Biochemist: A histidine beside a phenylalanine, where a helix ends, marks this site on a DUF7674 domain-containing protein from an unclassified Acinetobacter. The binder is a nanobody, numbered sequentially along its chain.

The target is MINQEIFFDKLFDLVPKLRLFYENEKMEWLPDNPPVTFLMSNLAREILKERFDIDIFSKLFIIIEDGVNSEKIGDAVATGFLESLYFNSNNLEKKMFLSLMGVNSKTYIISLCEFHGISL

The starting nanobody is QVQLVETGGGLVQPGGSLKLSCAASGSEISKYFMGWYRQAPGKQRELVATMSGFIPITSEDSVKGRFTISRDNAKNTVYLQMNSLKPEDTAVYYCNAKRVLRGPLNYWGQGTQVTVSS

Backbone model:
Amino acid sequence: MINQEIFFDKLFDLVPKLRLFYENEKMEWLPDNPPVTFLMSNLAREILKERFDIDIFSKLFIIIEDGVNSEKIGDAVATGFLESLYFNSNNLEKKMFLSLMGVNSKTYIISLCEFHGISL
Amino acid sequence: QVQLVETGGGLVQPGGSLKLSCAASGSEISKYFMGWYRQAPGKQRELVATMSGFIPITSEDSVKGRFTISRDNAKNTVYLQMNSLKPEDTAVYYCNAKRVLRGPLNYWGQGTQVTVSS
Repeated sequence: MINQEIFFDKLFDLVPKLRLFYENEKMEWLPDNPPVTFLMSNLAREILKERFDIDIFSKLFIIIEDGVNSEKIGDAVATGFLESLYFNSNNLEKKMFLSLMGVNSKTYIISLCEFHGISL
Repeated sequence: QVQLVETGGGLVQPGGSLKLSCAASGSEISKYFMGWYRQAPGKQRELVATMSGFIPITSEDSVKGRFTISRDNAKNTVYLQMNSLKPEDTAVYYCNAKRVLRGPLNYWGQGTQVTVSS
């Protein structure tokens, strides 16, 4: 089961440019720390600015599923990272993302859509 | 166990504004989908606005542009700002907290009455 540090390291190994973005975000909050959900939400939005291929997103959704399954950070990964990634994506991306999601990630997004009254 | 307490309801004239508060205890609201629902006499409870996670905020078409949901995680409180109120907005407004990760949990407040009348 992964913690916050391992989740971010896996993410940065997959998408290296995110490390600089993450460090800059933390610097802007000094001497305080940004909420982890805020960091995750902003990292997800940064990923959407890039036109990654399906192979990168496939690996990303494995990392996301591991994060969602974590008792330590699962709520933050789901409510921050996964939700922001899905909500801010276009319809074509949403279809691809749904096909790549693990079981608990997909369950979360289906429940989110039902709760908001949004069709998949 | 989560307890939800709504406040801020009352009597207001058409065109007026109210801000409802839903204070939570027993758990952090950041873990929950938070929603506002309303039930008018003789009608089914209907969804008004929802907020999941940190972002995004969603409002229903029936209250589009008039109602805005927000949250303050530090105060463990969710809000419903209601503007340009109409008589058809008269209802009991309920706060809802729903969590899907690690099993379905669903909590409701007792409600607060909003009456829009001349």

How do they meet?

Structural biologist: All structures and outcomes here are computed by a prediction model, not measured. The binder's CDR2 lies against that histidine, H116, and nearby E83. F33 in CDR1 rests on the target's Y108, S111, L112 and F115, while CDR3 reaches E71 and D75. Each step is compared with the parent sequence, the best design so far.

Biochemist: What comes of I55V and I57R in CDR2, with P104V in CDR3?

Structural biologist: Predicted affinity rises, and all three enter the parent sequence. I55 only grazed the target's E83, whereas V55 packs on F87. I57 had no lasting contact, but the longer arginine lies against H116 and I118. Position 104 stays out of contact. Elsewhere, the binder's R102 gains a salt bridge to D75, V100 reaches Y108, and L101 trades Y108 for G74. No single swap can take the credit.

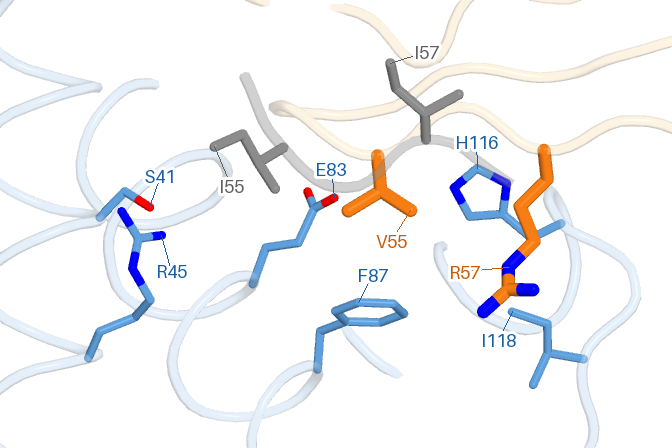
I55V and I57R near the target's F87, H116 and I118, with old side chains gray, new ones orange and target residues blue. Dashes in these pictures mark polar contacts in a single prediction; a bond that most other predictions lack is treated as absent in the text.

Biochemist: And M34F in CDR1 with T50Y in CDR2?

Structural biologist: Predicted affinity falls sharply, and the model cannot place the binder reliably. M34 merely brushed the target's F115, but T50 packed on F115 and H116 and hydrogen-bonded to the histidine. A tyrosine ring may be too large there, though either swap could be responsible.

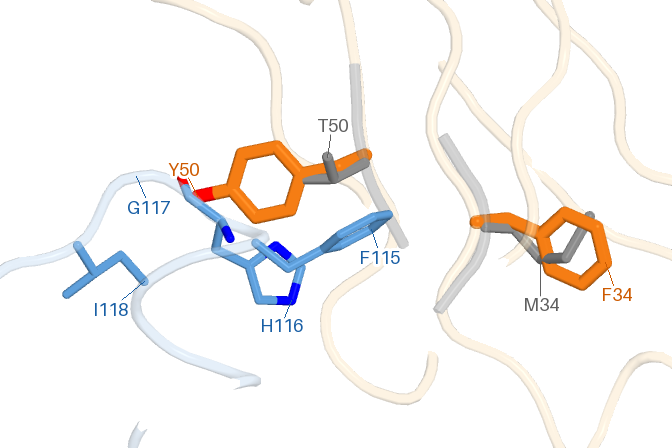
T50Y and M34F overlaid on the earlier pose, by the target's F115 and H116.

Biochemist: How about leucines in CDR1 and CDR3, F33L and R102L?

Structural biologist: That is inferior by the score. L33 keeps the target's L112 and F115 but loses Y108 and S111. R102 hydrogen-bonded to the backbone of V68 and S70, packed on E71 and paired with D75; leucine, with no charge or side-chain donor, holds none of these. Both losses plausibly matter.

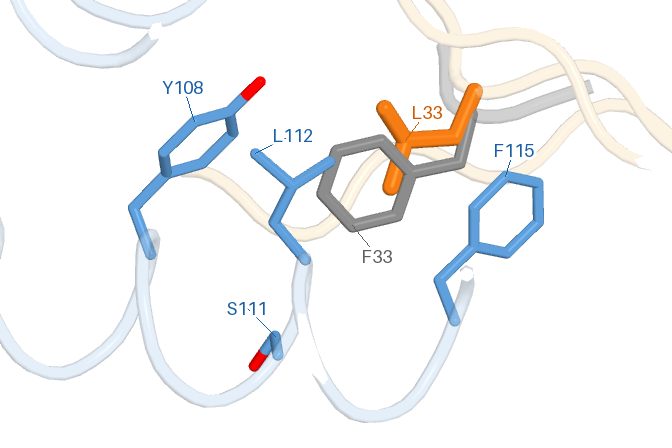
F33L among the target's Y108, S111, L112 and F115.

Biochemist: What about F33Y, S52P and R102K, one in each loop?

Structural biologist: Predicted affinity drops steeply, with no dependable pose. The binder's S52 hydrogen-bonded to E83 and H116, which proline's side chain cannot do. Tyrosine adds a hydroxyl to a packed ring, and lysine keeps arginine's charge with fewer donors. Their shares cannot be separated.

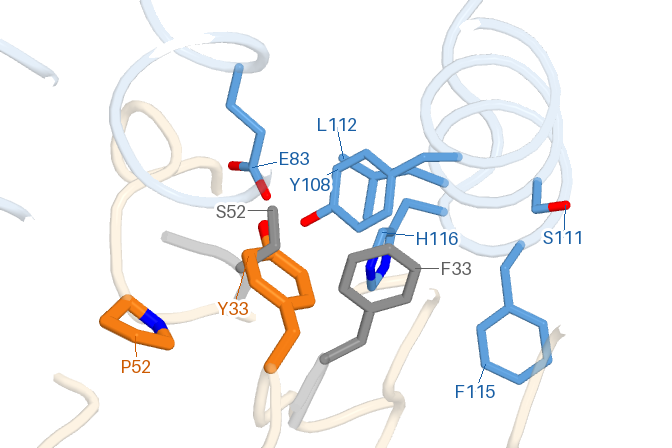
F33Y and S52P with the target's E83, Y108, F115 and H116.

Biochemist: Suppose CDR3 takes L101P and R102Y.

Structural biologist: The variant is far inferior by the score, and its placement is uncertain. L101 lay against the target's G74, D75 and A78. Proline shortens that reach and constrains the loop, while tyrosine cannot replace R102's salt bridge to D75.

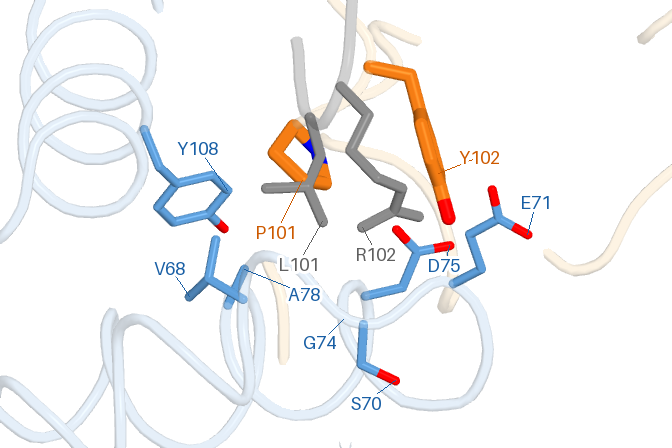
L101P and R102Y near the target's E71, G74, D75 and A78.

Biochemist: What does P56S do in CDR2?

Structural biologist: Predicted affinity rises markedly, and S56 joins the parent sequence. Proline had no stable contact, and serine only skims H116. The gains are next door: the binder's F54 and V55 now hydrogen-bond through their backbones to E83, and R57 bonds to the backbone of H116. I infer that removing the proline ring lets the loop settle into a better shape.

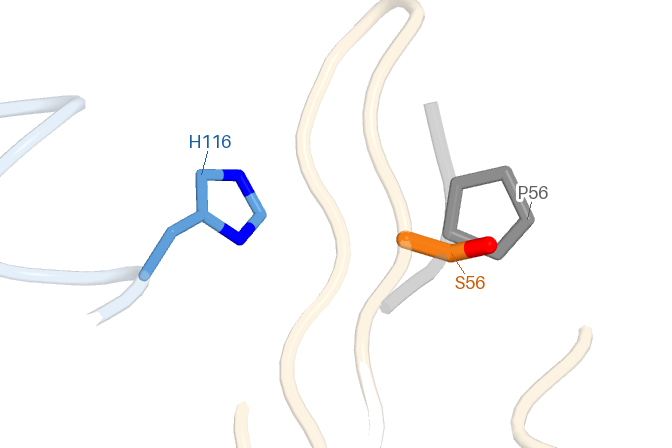
P56S beside the target's H116.

Biochemist: Next come S30I, F33Y and G35E, in and around CDR1.

Structural biologist: Together they are much inferior by the score, leaving no trustworthy pose. S30 and G35 only grazed the target's T79 and F115, respectively. Glutamate puts bulk and charge where there was no side chain, and tyrosine alters the ring packed on Y108 and L112. Any of the three could contribute.

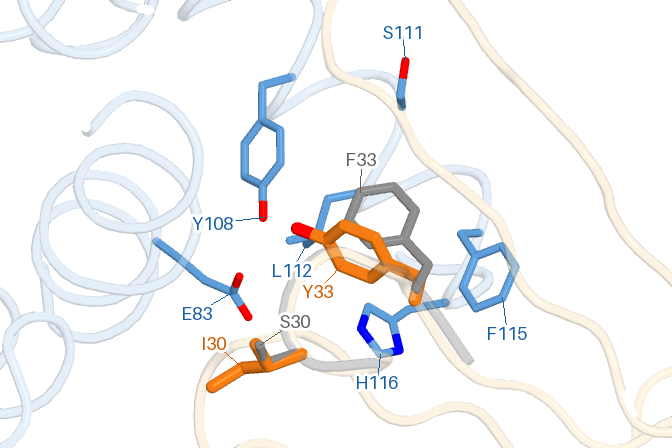
F33Y and S30I superimposed on the earlier pose, with the target's Y108, L112 and F115.

Biochemist: And trimming CDR3 with V100A and L101A?

Structural biologist: There is a large fall in predicted affinity. V100 packed on the target's Y108 and S111, and alanine keeps only Y108. L101 spanned G74, D75, A78 and Y108, while A101 scarcely reaches the tyrosine. Methyl groups seem too small to cover this surface between helices.

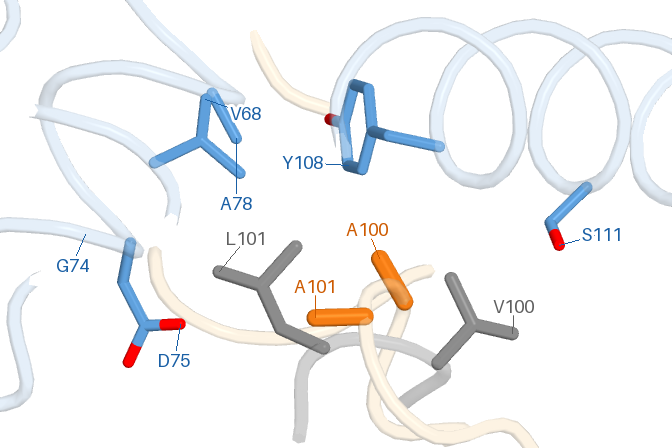
V100A and L101A facing the target's G74, A78, Y108 and S111.

Biochemist: What happens with M34P alone?

Structural biologist: Predicted affinity plunges, and no convincing pose emerges. The methionine's faint contact with the target's F115 does not explain that. This position usually points into a nanobody's core, so proline may disturb the strand supporting F33.

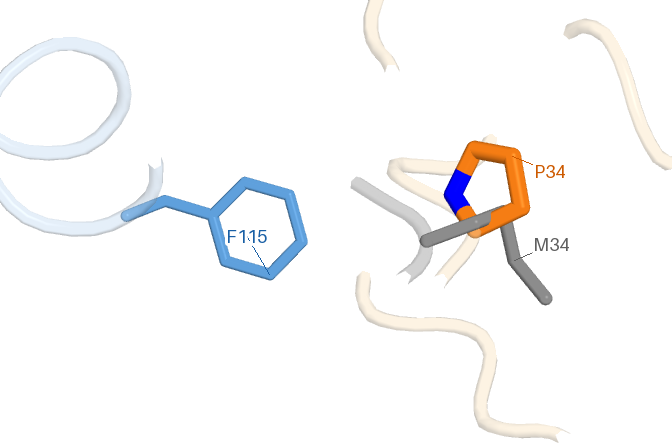
M34P near the target's F115.

Biochemist: How do S30T, T50L and S52D fare?

Structural biologist: They are far inferior by the score, with the binding geometry unresolved. Leucine removes the hydroxyl that T50 offered to the target's H116. Aspartate puts a negative charge where S52 bonded to E83, inviting repulsion. Those look likelier causes than the peripheral S30T, but none is isolated.

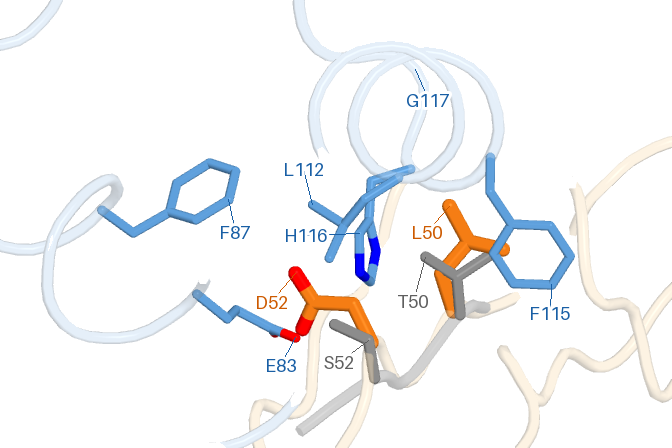
T50L and S52D laid onto the earlier pose, near the target's E83, F115 and H116.

Biochemist: What of R99S in CDR3?

Structural biologist: Predicted affinity falls. Arginine formed a salt bridge with the target's D75, and the short, neutral serine makes no lasting contact. The binder's K98 also loses F115, and R102 loses E71, so the charge pair may help position the whole loop.

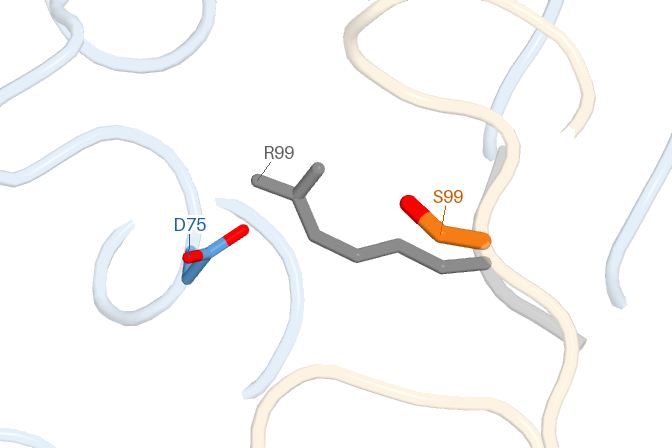
R99S opposite the target's D75.

Biochemist: And F54E with T58P, both in CDR2?

Structural biologist: Predicted affinity is essentially unchanged, so the parent sequence stays. F54 packed on the target's S41, T79 and G80. Glutamate instead forms a salt bridge with R45, hydrogen-bonds to N88 and packs on E83 and S84. Its backbone bond to E83 survives, though V55's is lost, and position 58 remains out of contact. Gains and losses may cancel.

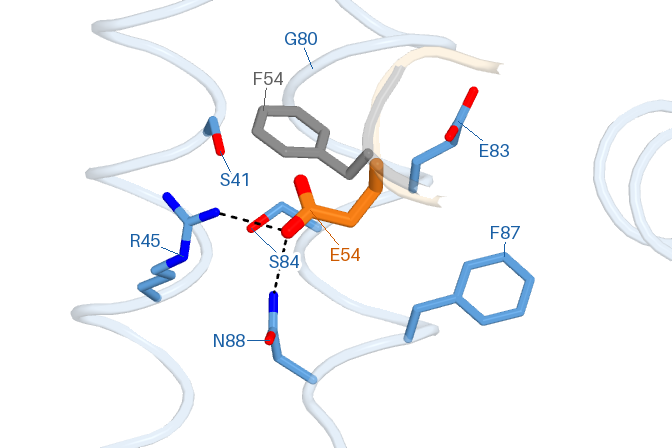
F54E with the target's R45, E83, S84 and N88.

Biochemist: What does S52F do by itself?

Structural biologist: It lowers predicted affinity drastically, and the binder finds no reliable position. Serine's small hydroxyl linked the target's E83 and H116. Phenylalanine can make neither hydrogen bond and probably crowds both residues. Here the damage traces to position 52 alone.

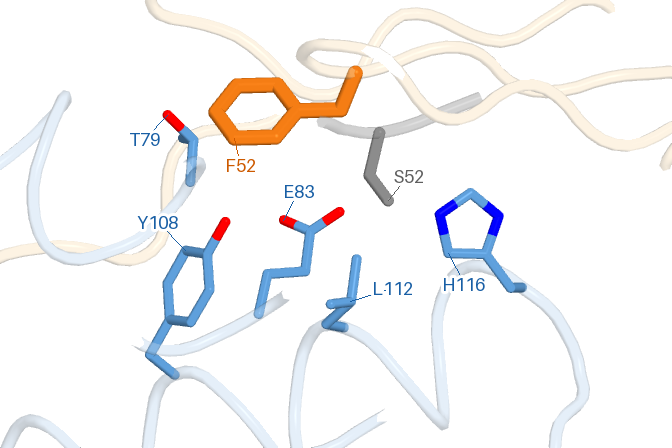
S52F near the target's E83 and H116.

Biochemist: Take F33I, G35V and F54K together.

Structural biologist: That combination is greatly inferior by the score, without a credible pose. Isoleucine removes the ring resting on the target's Y108, valine adds bulk near F115, and lysine may bring a positive charge close to R45. The cause remains ambiguous.

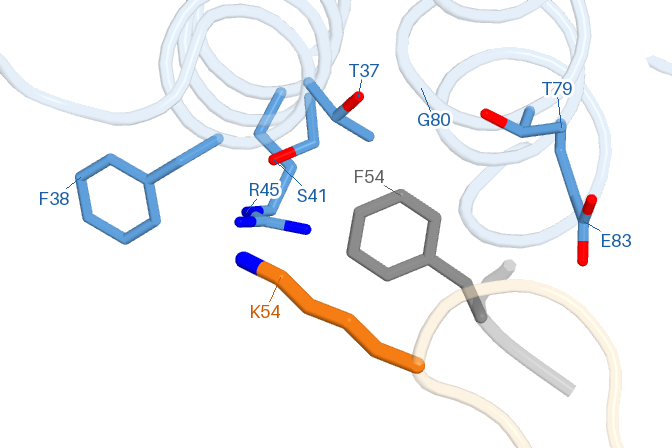
F54K overlaid on the earlier pose, near the target's S41, R45 and E83.

Biochemist: And S30L in CDR1?

Structural biologist: Predicted affinity holds about level, and the swap is not kept. Serine brushed the target's T79, while leucine packs on T37. An extra contact at this edge apparently adds little.

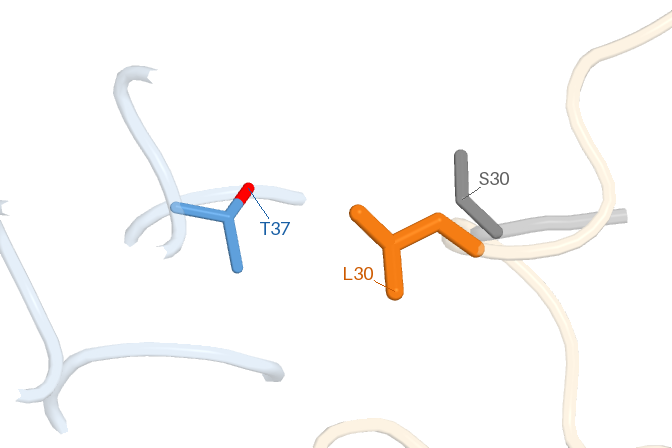
S30L beside the target's T37.

Biochemist: What about smaller residues in CDR2, T50S and F54A?

Structural biologist: The pair is superior by the score and goes into the parent sequence. S50 retains threonine's packing on F115 and H116 and its hydrogen bond to H116. A54 gives up S41, T79 and G80 but packs on E83 and keeps its backbone bond there, while V55's is lost. The contacts don't clearly explain the gain or assign it to one swap. As with glutamate, though, the ring at 54 looks dispensable.

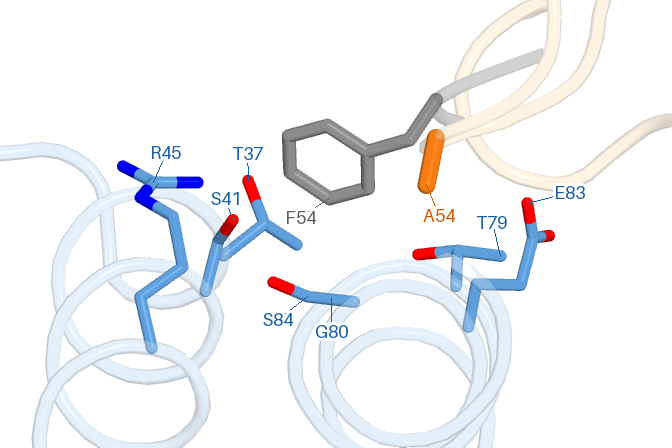
F54A with the target's S41, T79, G80 and E83.

Biochemist: How does F33I do on its own?

Structural biologist: Predicted affinity falls a long way. Like leucine, isoleucine keeps the target's L112 and F115 but loses Y108 and S111. The binder's S50 also stops packing on H116, and L101 on D75. New contacts from S30 to T79, A54 to F87 and L101 to V68 don't compensate. The broad, flat ring seems to fit in a way that a branched chain cannot.

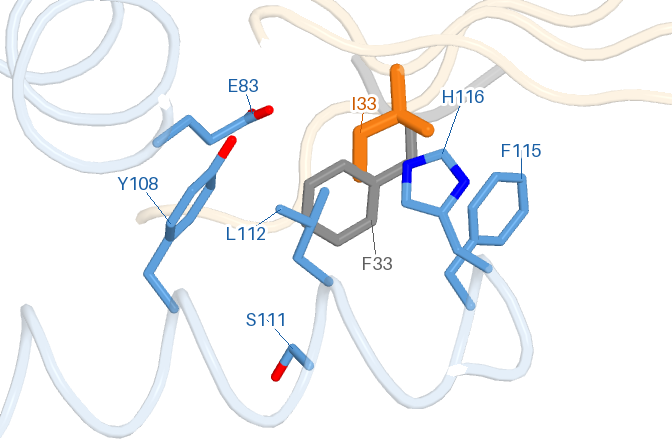
F33I against the target's Y108, S111, L112 and F115.

Biochemist: What follows from S30G, S52N and K98W?

Structural biologist: A severe drop in predicted affinity, with no well-defined pose. Asparagine can hydrogen-bond but may be too long for serine's place between E83 and H116. Tryptophan is much bulkier than K98, which packed on the target's F115, and glycine may loosen CDR1. The effects are confounded.

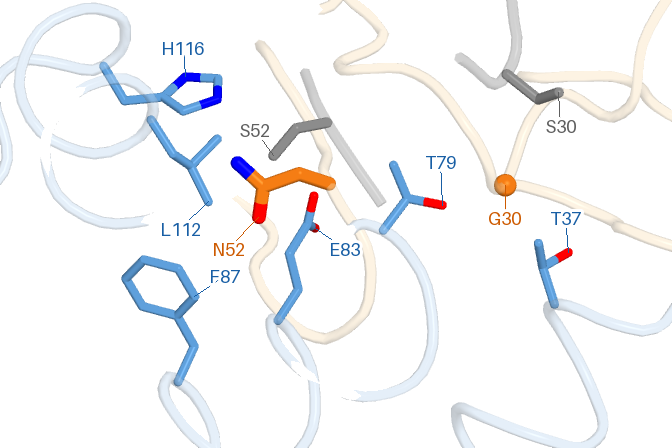
S52N and S30G near the target's T79, E83 and H116.

Biochemist: And S50Y in CDR2?

Structural biologist: It is far inferior by the score, and the model cannot settle on a pose. Serine fitted against the target's F115 and H116 and hydrogen-bonded to the latter. Tyrosine has a hydroxyl too, but beyond a large ring, so size is the likely problem, consistent with the earlier T50Y and T50L variants.

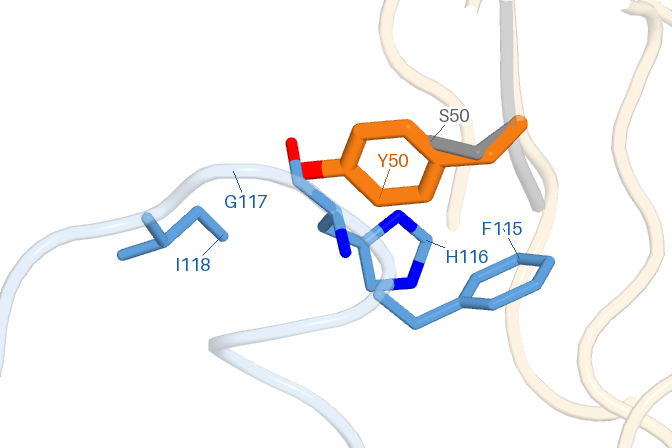
S50Y superimposed on the earlier pose, beside the target's F115 and H116.

Biochemist: Which design comes out best overall?

Structural biologist: The one carrying T50S, F54A, I55V, P56S, I57R and P104V. It is far superior to the start by the score, and its predicted interface is confident.

Its sequence is QVQLVETGGGLVQPGGSLKLSCAASGSEISKYFMGWYRQAPGKQRELVASMSGAVSRTSEDSVKGRFTISRDNAKNTVYLQMNSLKPEDTAVYYCNAKRVLRGVLNYWGQGTQVTVSS

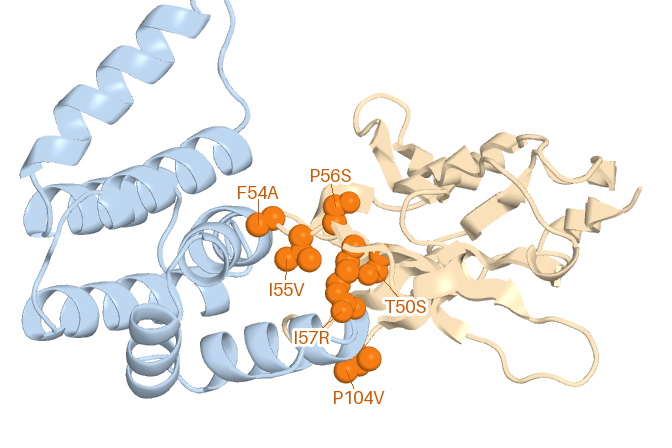
The final complex, with the target pale blue, the binder pale orange and side chains that differ from the start as orange spheres.

Biochemist: So what does this target want from a binder?

Structural biologist: Around its H116 and E83, the predictions favor small hydroxyl residues: serine or threonine at binder position 50, and serine at 52. They prefer serine to proline at 56, with the CDR2 backbone bonding to E83. Position 54 can be small. V55 on F87 and R57 on H116 and I118 fit well, though they arrived together.

On the target's Y108, S111, L112 and F115, they favor phenylalanine at 33, with K98 against F115 and hydrophobic side chains larger than alanine across 100 and 101. For the acidic D75 and E71 patch, they favor arginine at 99 and probably at 102.

They argue against bulk at 50 or 52, an aliphatic replacement for F33, proline at 34, and stripping CDR3 of its arginines or its hydrophobic pair.